# An antibody Fv against a YCII-related domain

An arginine, long and positively charged, stood on a strand at the binding site of the target, a YCII-related domain-containing protein from Enterobacterales. All structures and binding outcomes here were computed, and none came from an assay.

Target sequence: MLHAITLEYAGTKHELEKYIDAHKKWLAENIKQGRVVFAGPLEDGTGGFILAHGTESAAVVEMLSDDPFVHQGLVRVEIKTIEPAICSGHFYAGWAGEAKSL

Starting Fv: VH: QVQLVQSGAEVKKPGASVKVSCKASGYTFILNYIEWVRQAPRQGLEWMGEILPLNAVTRLNQKFKDRVTMTRDTSTSTVYMELSSLRSEDTAVYYCARSDLSSALLYWGQGTLVTVSS VL: DIVMTQTPLSLSVTPGQPASISCRSSQSVSSEFRPNSLYWYLHKPGQPPQLLIYEISNRASGVPDRFSGSGSGTDFTLKISRVEAEDVGVYYCMQALQLPLTFGGGTKVEIK

Predicted structure:
């Protein structure tokens, strides 16, 4: 399963700046542990996007609970869980589940 | 299908407290704020505050800060708003609501009438 | 606090005629991180408030296209192109840029 996570800012620039380094550290750890596939800022500057990989929605919620931005109430969160059906041949098979590679 | 179901109407005397419940379903309870909004008779909508169920952190309208307590029970996906030292002007319909990503109050409970009278 | 001022306080409208509601904020409701934090709700008797318009001009799911929102800066408008009997109620604007969330005083729409 892949989990599309949208974070939208709910705090001020000043509040976000207090926790940005801790947020980045949390993100890096989850990438190293294989829970996060990639993450990046939204182009319009209103937040960020995280693509997570895992079998259980509860594990994704637990991971997000440790994000300093989530814990401090500085973002709003939406999660969409996706069963991959088709993917590029360049997409790592370990993230693709049973998707058909084209 | 996000659903917010509130506790029933209450009648209270001045000086008492009231605790309104809001049971949530159909979404990730602990990651999303619940807002509390009230409407007194012949009055507009008034935001009272919000709670994040993850850690029970609240942000309260200063008008109510000393009289409002918000709590939650993660095992039942329920938030509570308690208003103390009730006055007749606290007679209102109390709503819980959940915002979406855009900060819109998209999902509302059915409302709870609280009547404060002697 | 951001003060939201609505005009008029009430409208009495012949069915099928347009209606227009103005909302003015005491300061911008847009920031670098939170653009266009202006919302419209309809509160019908016996129901909870219903979201009509989010982020100034976007209709919520299931809202008829006779409703439209517009504006910028501190001046915003909700328009109903042809008022129907089901549109009766009190309309509120709201800002969500900063806490406390604040609503306009409301505009009651009635059918003549």
């Amino acid at each position: 399963m892949l989990h599309a996570i949208t974070l939208e800012y709910a705090g001020t620039k000043h509040e976000l700046e207090k926790y940005i380094d801790a947020h980045k550290k949390w993100l890096a750890e989850n990438i190293k542990q294989g829970r996060v596939v990639f993450a990046g800022p939204l182009e319009d500057g209103t937040g960020g996007f995280i693509l997570a990989h895992g079998t259980e929605s509860a594990a994704v919620v637990e991971m997000l609970s440790d994000d300093p931005f989530v814990h401090q109430g500085l973002v709003r969160v939406e999660i969409k869980t996706i069963e991959p059906a088709i993917c590029s041949g360049h997409f790592y098979a370990g993230w693709a589940g049973e998707a058909k590679s084209l | 299908q996000v659903q917010l179901v509130q506790s029933g109407a209450e009648v209270k005397k001045p000086g008492a407290s009231v605790k309104v419940s809001c049971k949530a379903s159909g979404y990730t309870f602990i990651l999303n704020y619940i807002e509390w909004v009230r409407q007194a008779p012949r009055q507009g909508l008034e935001w009272m505050g919000e709670i994040l169920p993850l850690n029970a952190v609240t942000r309260l309208n200063q008008k109510f800060k000393d009289r409002v307590t918000m709590t939650r029970d993660t095992s039942t996906s329920t938030v509570y708003m308690e208003l103390s030292s009730l006055r007749s002007e606290d007679t209102a319909v109390y709503y819980c609501a959940r915002s979406d990503l855009s900060s819109a109050l998209l999902y509302w409970g059915q409302g709870t009438l609280v009547t404060v009278s002697s | 606090d951001i003060v939201m001022t609505q005009t008029p306080l009430s409208l009495s409208v012949t069915p099928g005629q347009p209606a227009s509601i103005s909302c003015r904020s005491s300061q911008s409701v847009s920031s670098e991180f939170r653009p266009n934090s202006l919302y419209w709700y309809l509160h019908k008797p016996g129901q909870p408030p219903q979201l009509l318009i989010y982020e100034i001009s976007n209709r919520a799911s299931g809202v008829p296209d006779r409703f439209s929102g517009s504006g910028s800066g501190t001046d915003f408008t909700l328009k109903i192109s042809r008022v129907e009997a089901e549109d009766v109620g009190v309309y509120y604007c709201m800002q969500a840029l900063q806490l406390p969330l604040t609503f306009g005083g409301g505009t009651k729409v009635e059918i003549k």

Numbering ran sequentially along each chain, making that arginine target Arg76. Heavy-chain CDR-H3 lay across the target's strands, CDR-H1 and CDR-H2 met its helices, and light-chain CDR-L1 reached target Tyr9, Lys13 and Thr46.

## The leucines of CDR-H2 and CDR-H3

Step 1. Entry for heavy-chain L52V; relative to the starting design, predicted binding deteriorated sharply. The leucine had only grazed target Val70, yet with valine the complex could not be modelled reliably. So faint a contact did not explain the loss.

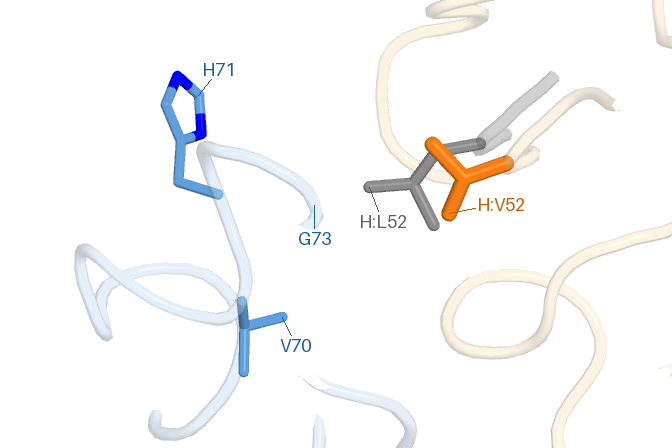
Heavy-chain L52V, with the old side chain gray, the new one orange, and target Val70, His71 and Gly73 blue. In every panel, a dashed line is a polar contact in that particular model; the text goes by what most predictions agree on, which may be fewer bonds.

Step 2. I'd call heavy-chain L101K a heavy loser for predicted binding. Leucine had rested against target Thr6, Glu8, Arg76, Val77 and Glu78, whereas lysine yielded no dependable placement. Burying a charge there was probably costly, despite the nearby glutamates.

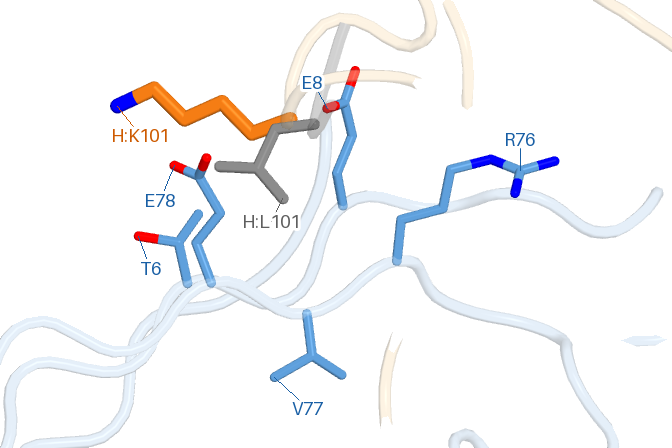
Heavy-chain L101K beside target Thr6, Glu8, Arg76, Val77 and Glu78.

Step 3. Flag on heavy-chain L101Y: large predicted affinity loss. The same strand contacts again gave way to an uncertain pose. Together with lysine, this suggested a spot suited to a compact, nonpolar side chain. The starting design remained the current lead.

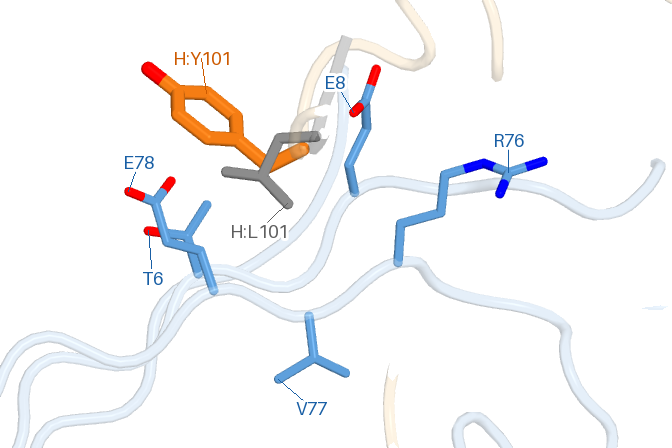
Heavy-chain L101Y beside target Thr6, Glu8, Arg76, Val77 and Glu78.

## CDR-L1, CDR-H1 and CDR-H2

Step 4. Entry for light-chain F33I; relative to the current lead, modelled binding improved. Isoleucine kept phenylalanine's contacts with target Tyr9 and Lys13. Hydrogen bonds appeared from heavy-chain Ser99 to target Arg76 and from light-chain Arg34 to the backbone of target Ala10, perhaps because the smaller residue let the Fv settle closer. The mutation was kept.

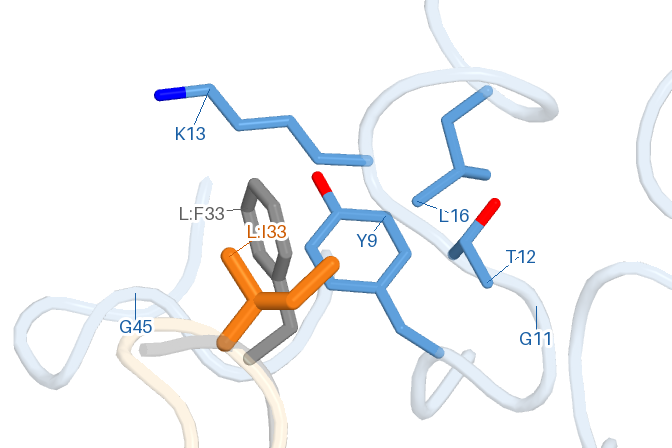
Light-chain F33I among target Tyr9, Lys13, Leu16 and Gly45.

Step 5. I'd call heavy-chain Y33F a predicted winner for binding the target. Without its hydroxyl, the ring still met target Gly73 and also reached Arg76, while light-chain Arg34 gained a hydrogen bond to the backbone of target Tyr9. The hydroxyl may have been awkward to bury. This variant became the current lead.

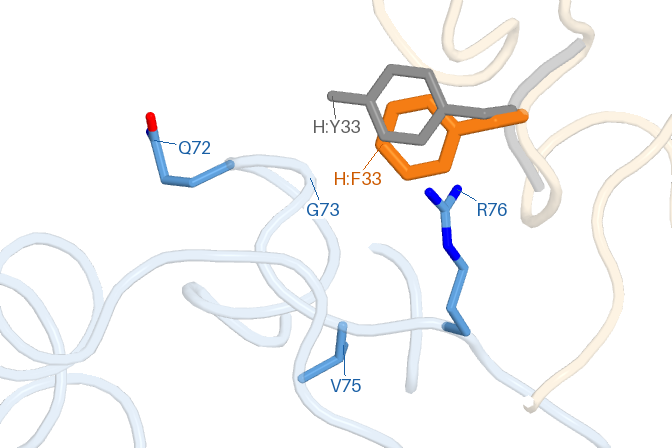
Heavy-chain Y33F near target Gln72, Gly73, Val75 and Arg76.

Step 6. Flag on heavy-chain L54Y: steep computed affinity loss. Leucine had sat against target Ser65 and His71, but tyrosine left no trustworthy model of the complex. Its ring was possibly too bulky for this helical surface.

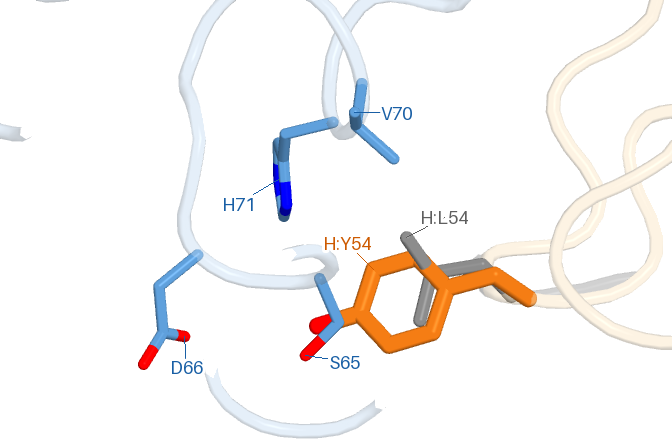
Heavy-chain L54Y near target Ser65, Asp66, Val70 and His71.

Step 7. Entry for light-chain I33H; relative to the current lead, predicted binding deteriorated. Histidine still touched target Tyr9 and Lys13 and added a hydrogen bond to the Gly45 backbone. However, light-chain Arg34 lost both its packing and its hydrogen bond with target Tyr9, which plausibly outweighed the gain.

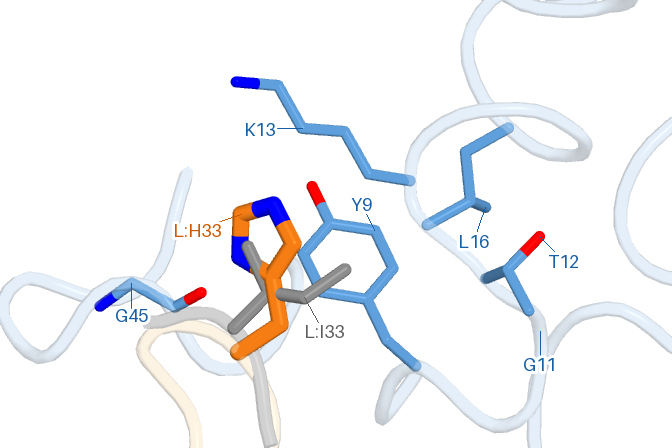
Light-chain I33H among target Tyr9, Lys13, Leu16 and Gly45.

Step 8. I'd call light-chain R34G a loser for modelled binding. Arginine had lain against target Tyr9 and Ala10 and hydrogen-bonded to their backbone, while glycine merely brushed target Asp44 and Thr46. The salt bridge from light-chain Glu32 to target Lys13 vanished, as did contacts of light-chain Ile33 with target Tyr9 and heavy-chain Leu101 with target Val77. New hydrogen bonds from heavy-chain Ser102 to target Glu8 apparently could not replace the arginine anchor.

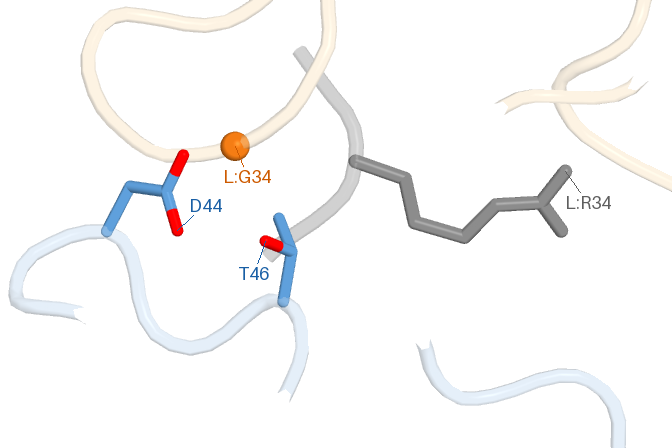
Light-chain R34G near target Asp44 and Thr46, with the old binder laid onto the new pose.

Step 9. Flag on heavy-chain N32Q: predicted no-op for affinity. The longer amide turned a faint contact with target Val77 into a backbone hydrogen bond, but heavy-chain Arg59 lost its bond to the backbone of target Gly73. The two may have cancelled, and asparagine stayed.

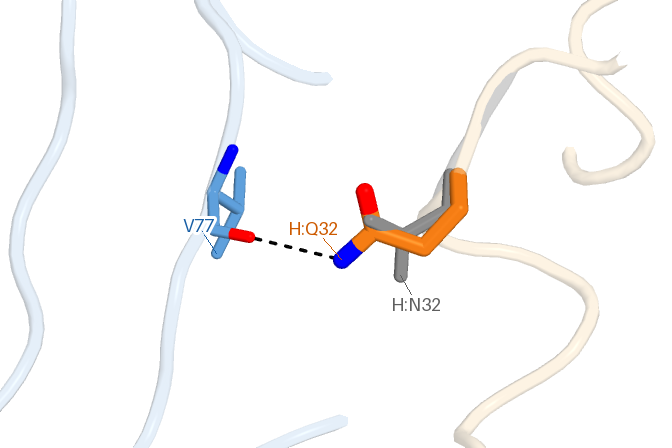
Heavy-chain N32Q beside target Val77.

Step 10. Entry for light-chain I33F; relative to the current lead, computed binding deteriorated. The restored phenylalanine reached target Leu16 as well as Tyr9 and Lys13, but the hydrogen bond from heavy-chain Arg59 to target Gly73 disappeared. As in step 4, isoleucine seemed the better fit for the interface as a whole.

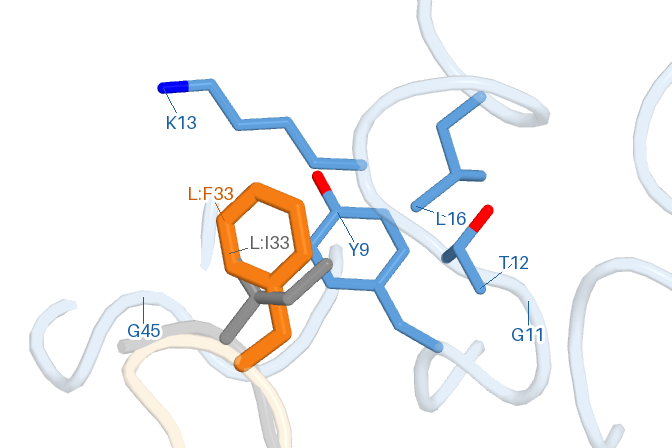
Light-chain I33F among target Tyr9, Lys13, Leu16 and Gly45.

## Around target Gln72, Gly73 and Arg76

Step 11. I'd call heavy-chain L52I neutral for predicted binding. Leucine had skimmed target Val70, His71 and Gly73, and isoleucine settled against Gly73. Since isoleucine branches near the backbone just as valine does, the loss in step 1 more likely reflected size than branching. Leucine was retained.

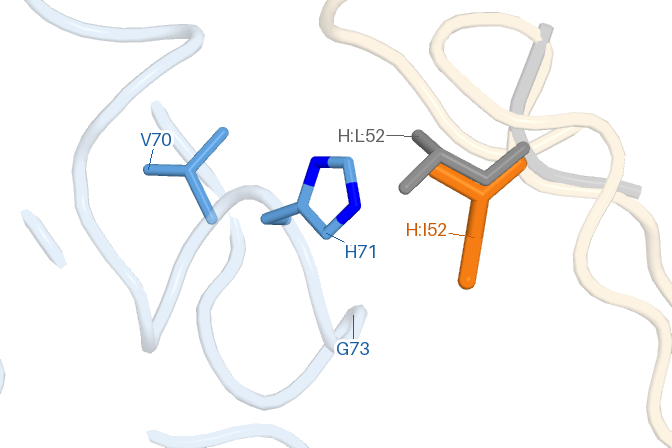
Heavy-chain L52I near target Val70, His71 and Gly73.

Step 12. Flag on heavy-chain R59Y: expected affinity loss. Arginine had touched target Gly73 and hydrogen-bonded to the backbone of Gln72 and Gly73, whereas tyrosine hardly reached Gln72. A rigid ring with one hydroxyl presumably could not replace a flexible side chain rich in donors.

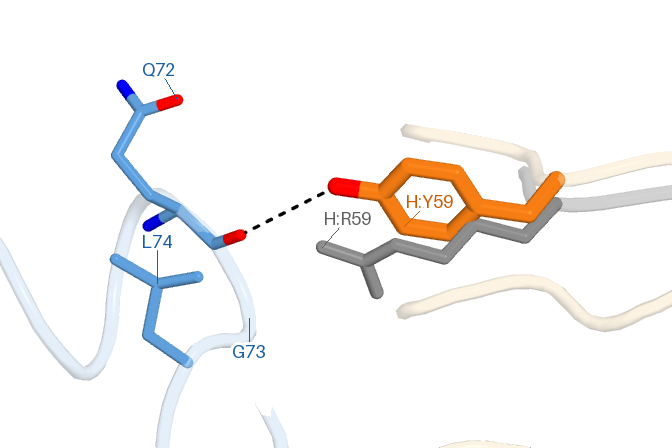
Heavy-chain R59Y beside target Gln72, Gly73 and Leu74.

Step 13. Entry for heavy-chain S99P; relative to the current lead, predicted binding improved. Serine's hydrogen bond to target Arg76 was exchanged for packing against that same residue. Proline may also have stiffened CDR-H3 in a useful shape. The mutation was carried forward.

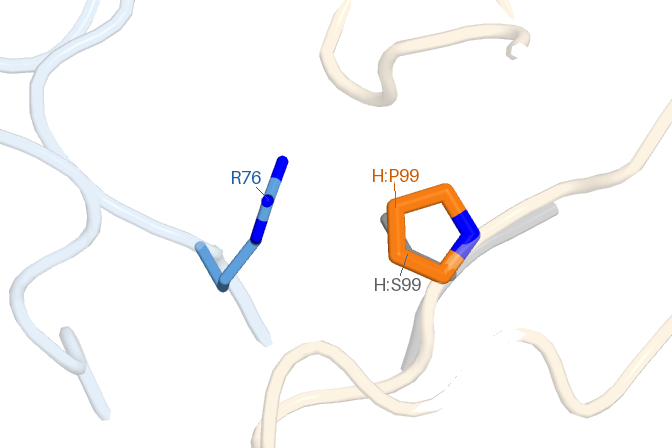
Heavy-chain S99P beside target Arg76.

Step 14. I'd call heavy-chain V57L a winner for computed binding. Valine had made no lasting contact, while leucine lay against target Gln72. Its extra length probably closed a gap, and the mutation joined the current lead.

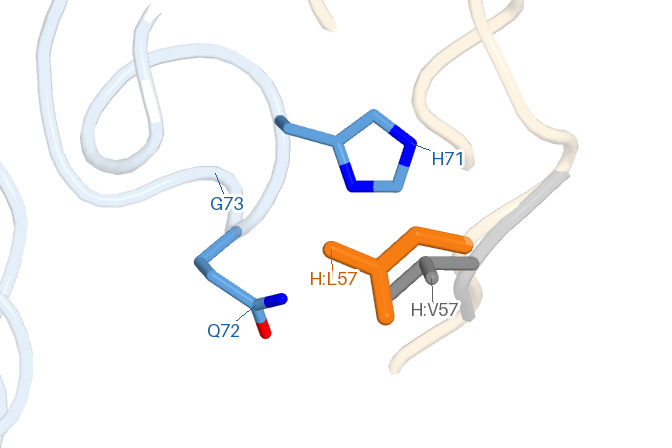
Heavy-chain V57L near target His71, Gln72 and Gly73.

## CDR-L1 and the base of CDR-H3

Step 15. Flag on light-chain R34Y: large modelled affinity loss. Tyrosine covered target Tyr9 and Ala10, as arginine had, and added Gly11. Its backbone hydrogen bonds went to Ala10 and Gly11 instead of Tyr9 and Ala10, and light-chain Pro35 came away from target Thr46. The loop may have shifted, but the contacts did not explain so large a drop.

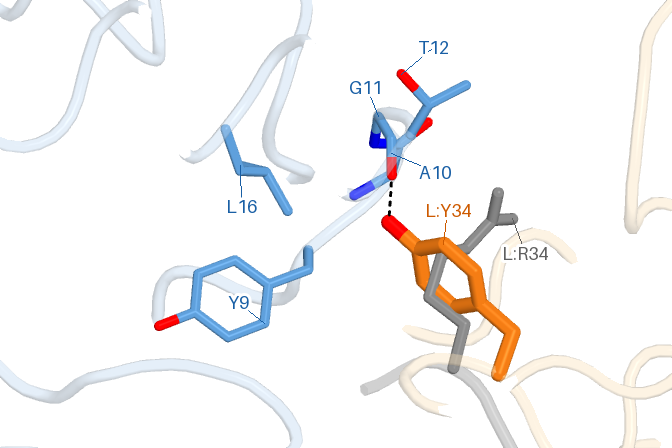
Light-chain R34Y among target Tyr9, Ala10, Gly11, Thr12 and Leu16.

Step 16. Entry for heavy-chain L106A; relative to the current lead, predicted binding persisted essentially unchanged. Neither residue made sustained contact with the target, which fitted the result. The mutation was not adopted.

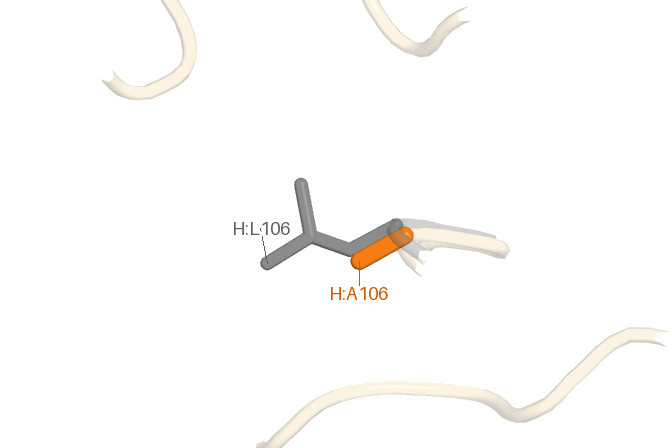
Heavy-chain L106A, with no target residue close enough to draw.

## The whole interface

The best design emerged at step 14 and combined light-chain F33I with heavy-chain Y33F, S99P and V57L. It was predicted to bind far better than the starting Fv, and its interface was modelled with confidence.

Final Fv: VH: QVQLVQSGAEVKKPGASVKVSCKASGYTFILNFIEWVRQAPRQGLEWMGEILPLNALTRLNQKFKDRVTMTRDTSTSTVYMELSSLRSEDTAVYYCARPDLSSALLYWGQGTLVTVSS VL: DIVMTQTPLSLSVTPGQPASISCRSSQSVSSEIRPNSLYWYLHKPGQPPQLLIYEISNRASGVPDRFSGSGSGTDFTLKISRVEAEDVGVYYCMQALQLPLTFGGGTKVEIK

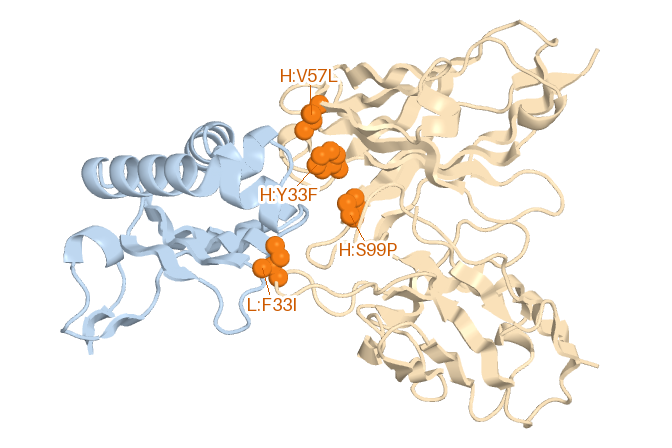
The final complex, with the target pale blue, the binder pale orange, and side chains that differ from the start as orange spheres.

On the target's strands, the predictions favored nonpolar packing: heavy-chain Leu101 across the surface and Pro99 against target Arg76. Along target Ser65 to Gly73, they favored phenylalanine at heavy-chain position 33, leucines at 54 and 57, and leucine or isoleucine at 52. Against target Tyr9 and Lys13, light-chain Ile33 was preferred to either ring tried.

Arginines were favored where the target offered backbone for hydrogen bonding, with light-chain Arg34 at target Tyr9 and Ala10, and heavy-chain Arg59 at target Gln72 and Gly73. The predictions argued against replacing either arginine, shrinking heavy-chain Leu52, or putting tyrosine at heavy-chain 54 and lysine or tyrosine at 101. They also gave no reward for a new contact that came at the cost of an existing hydrogen bond to the target's backbone.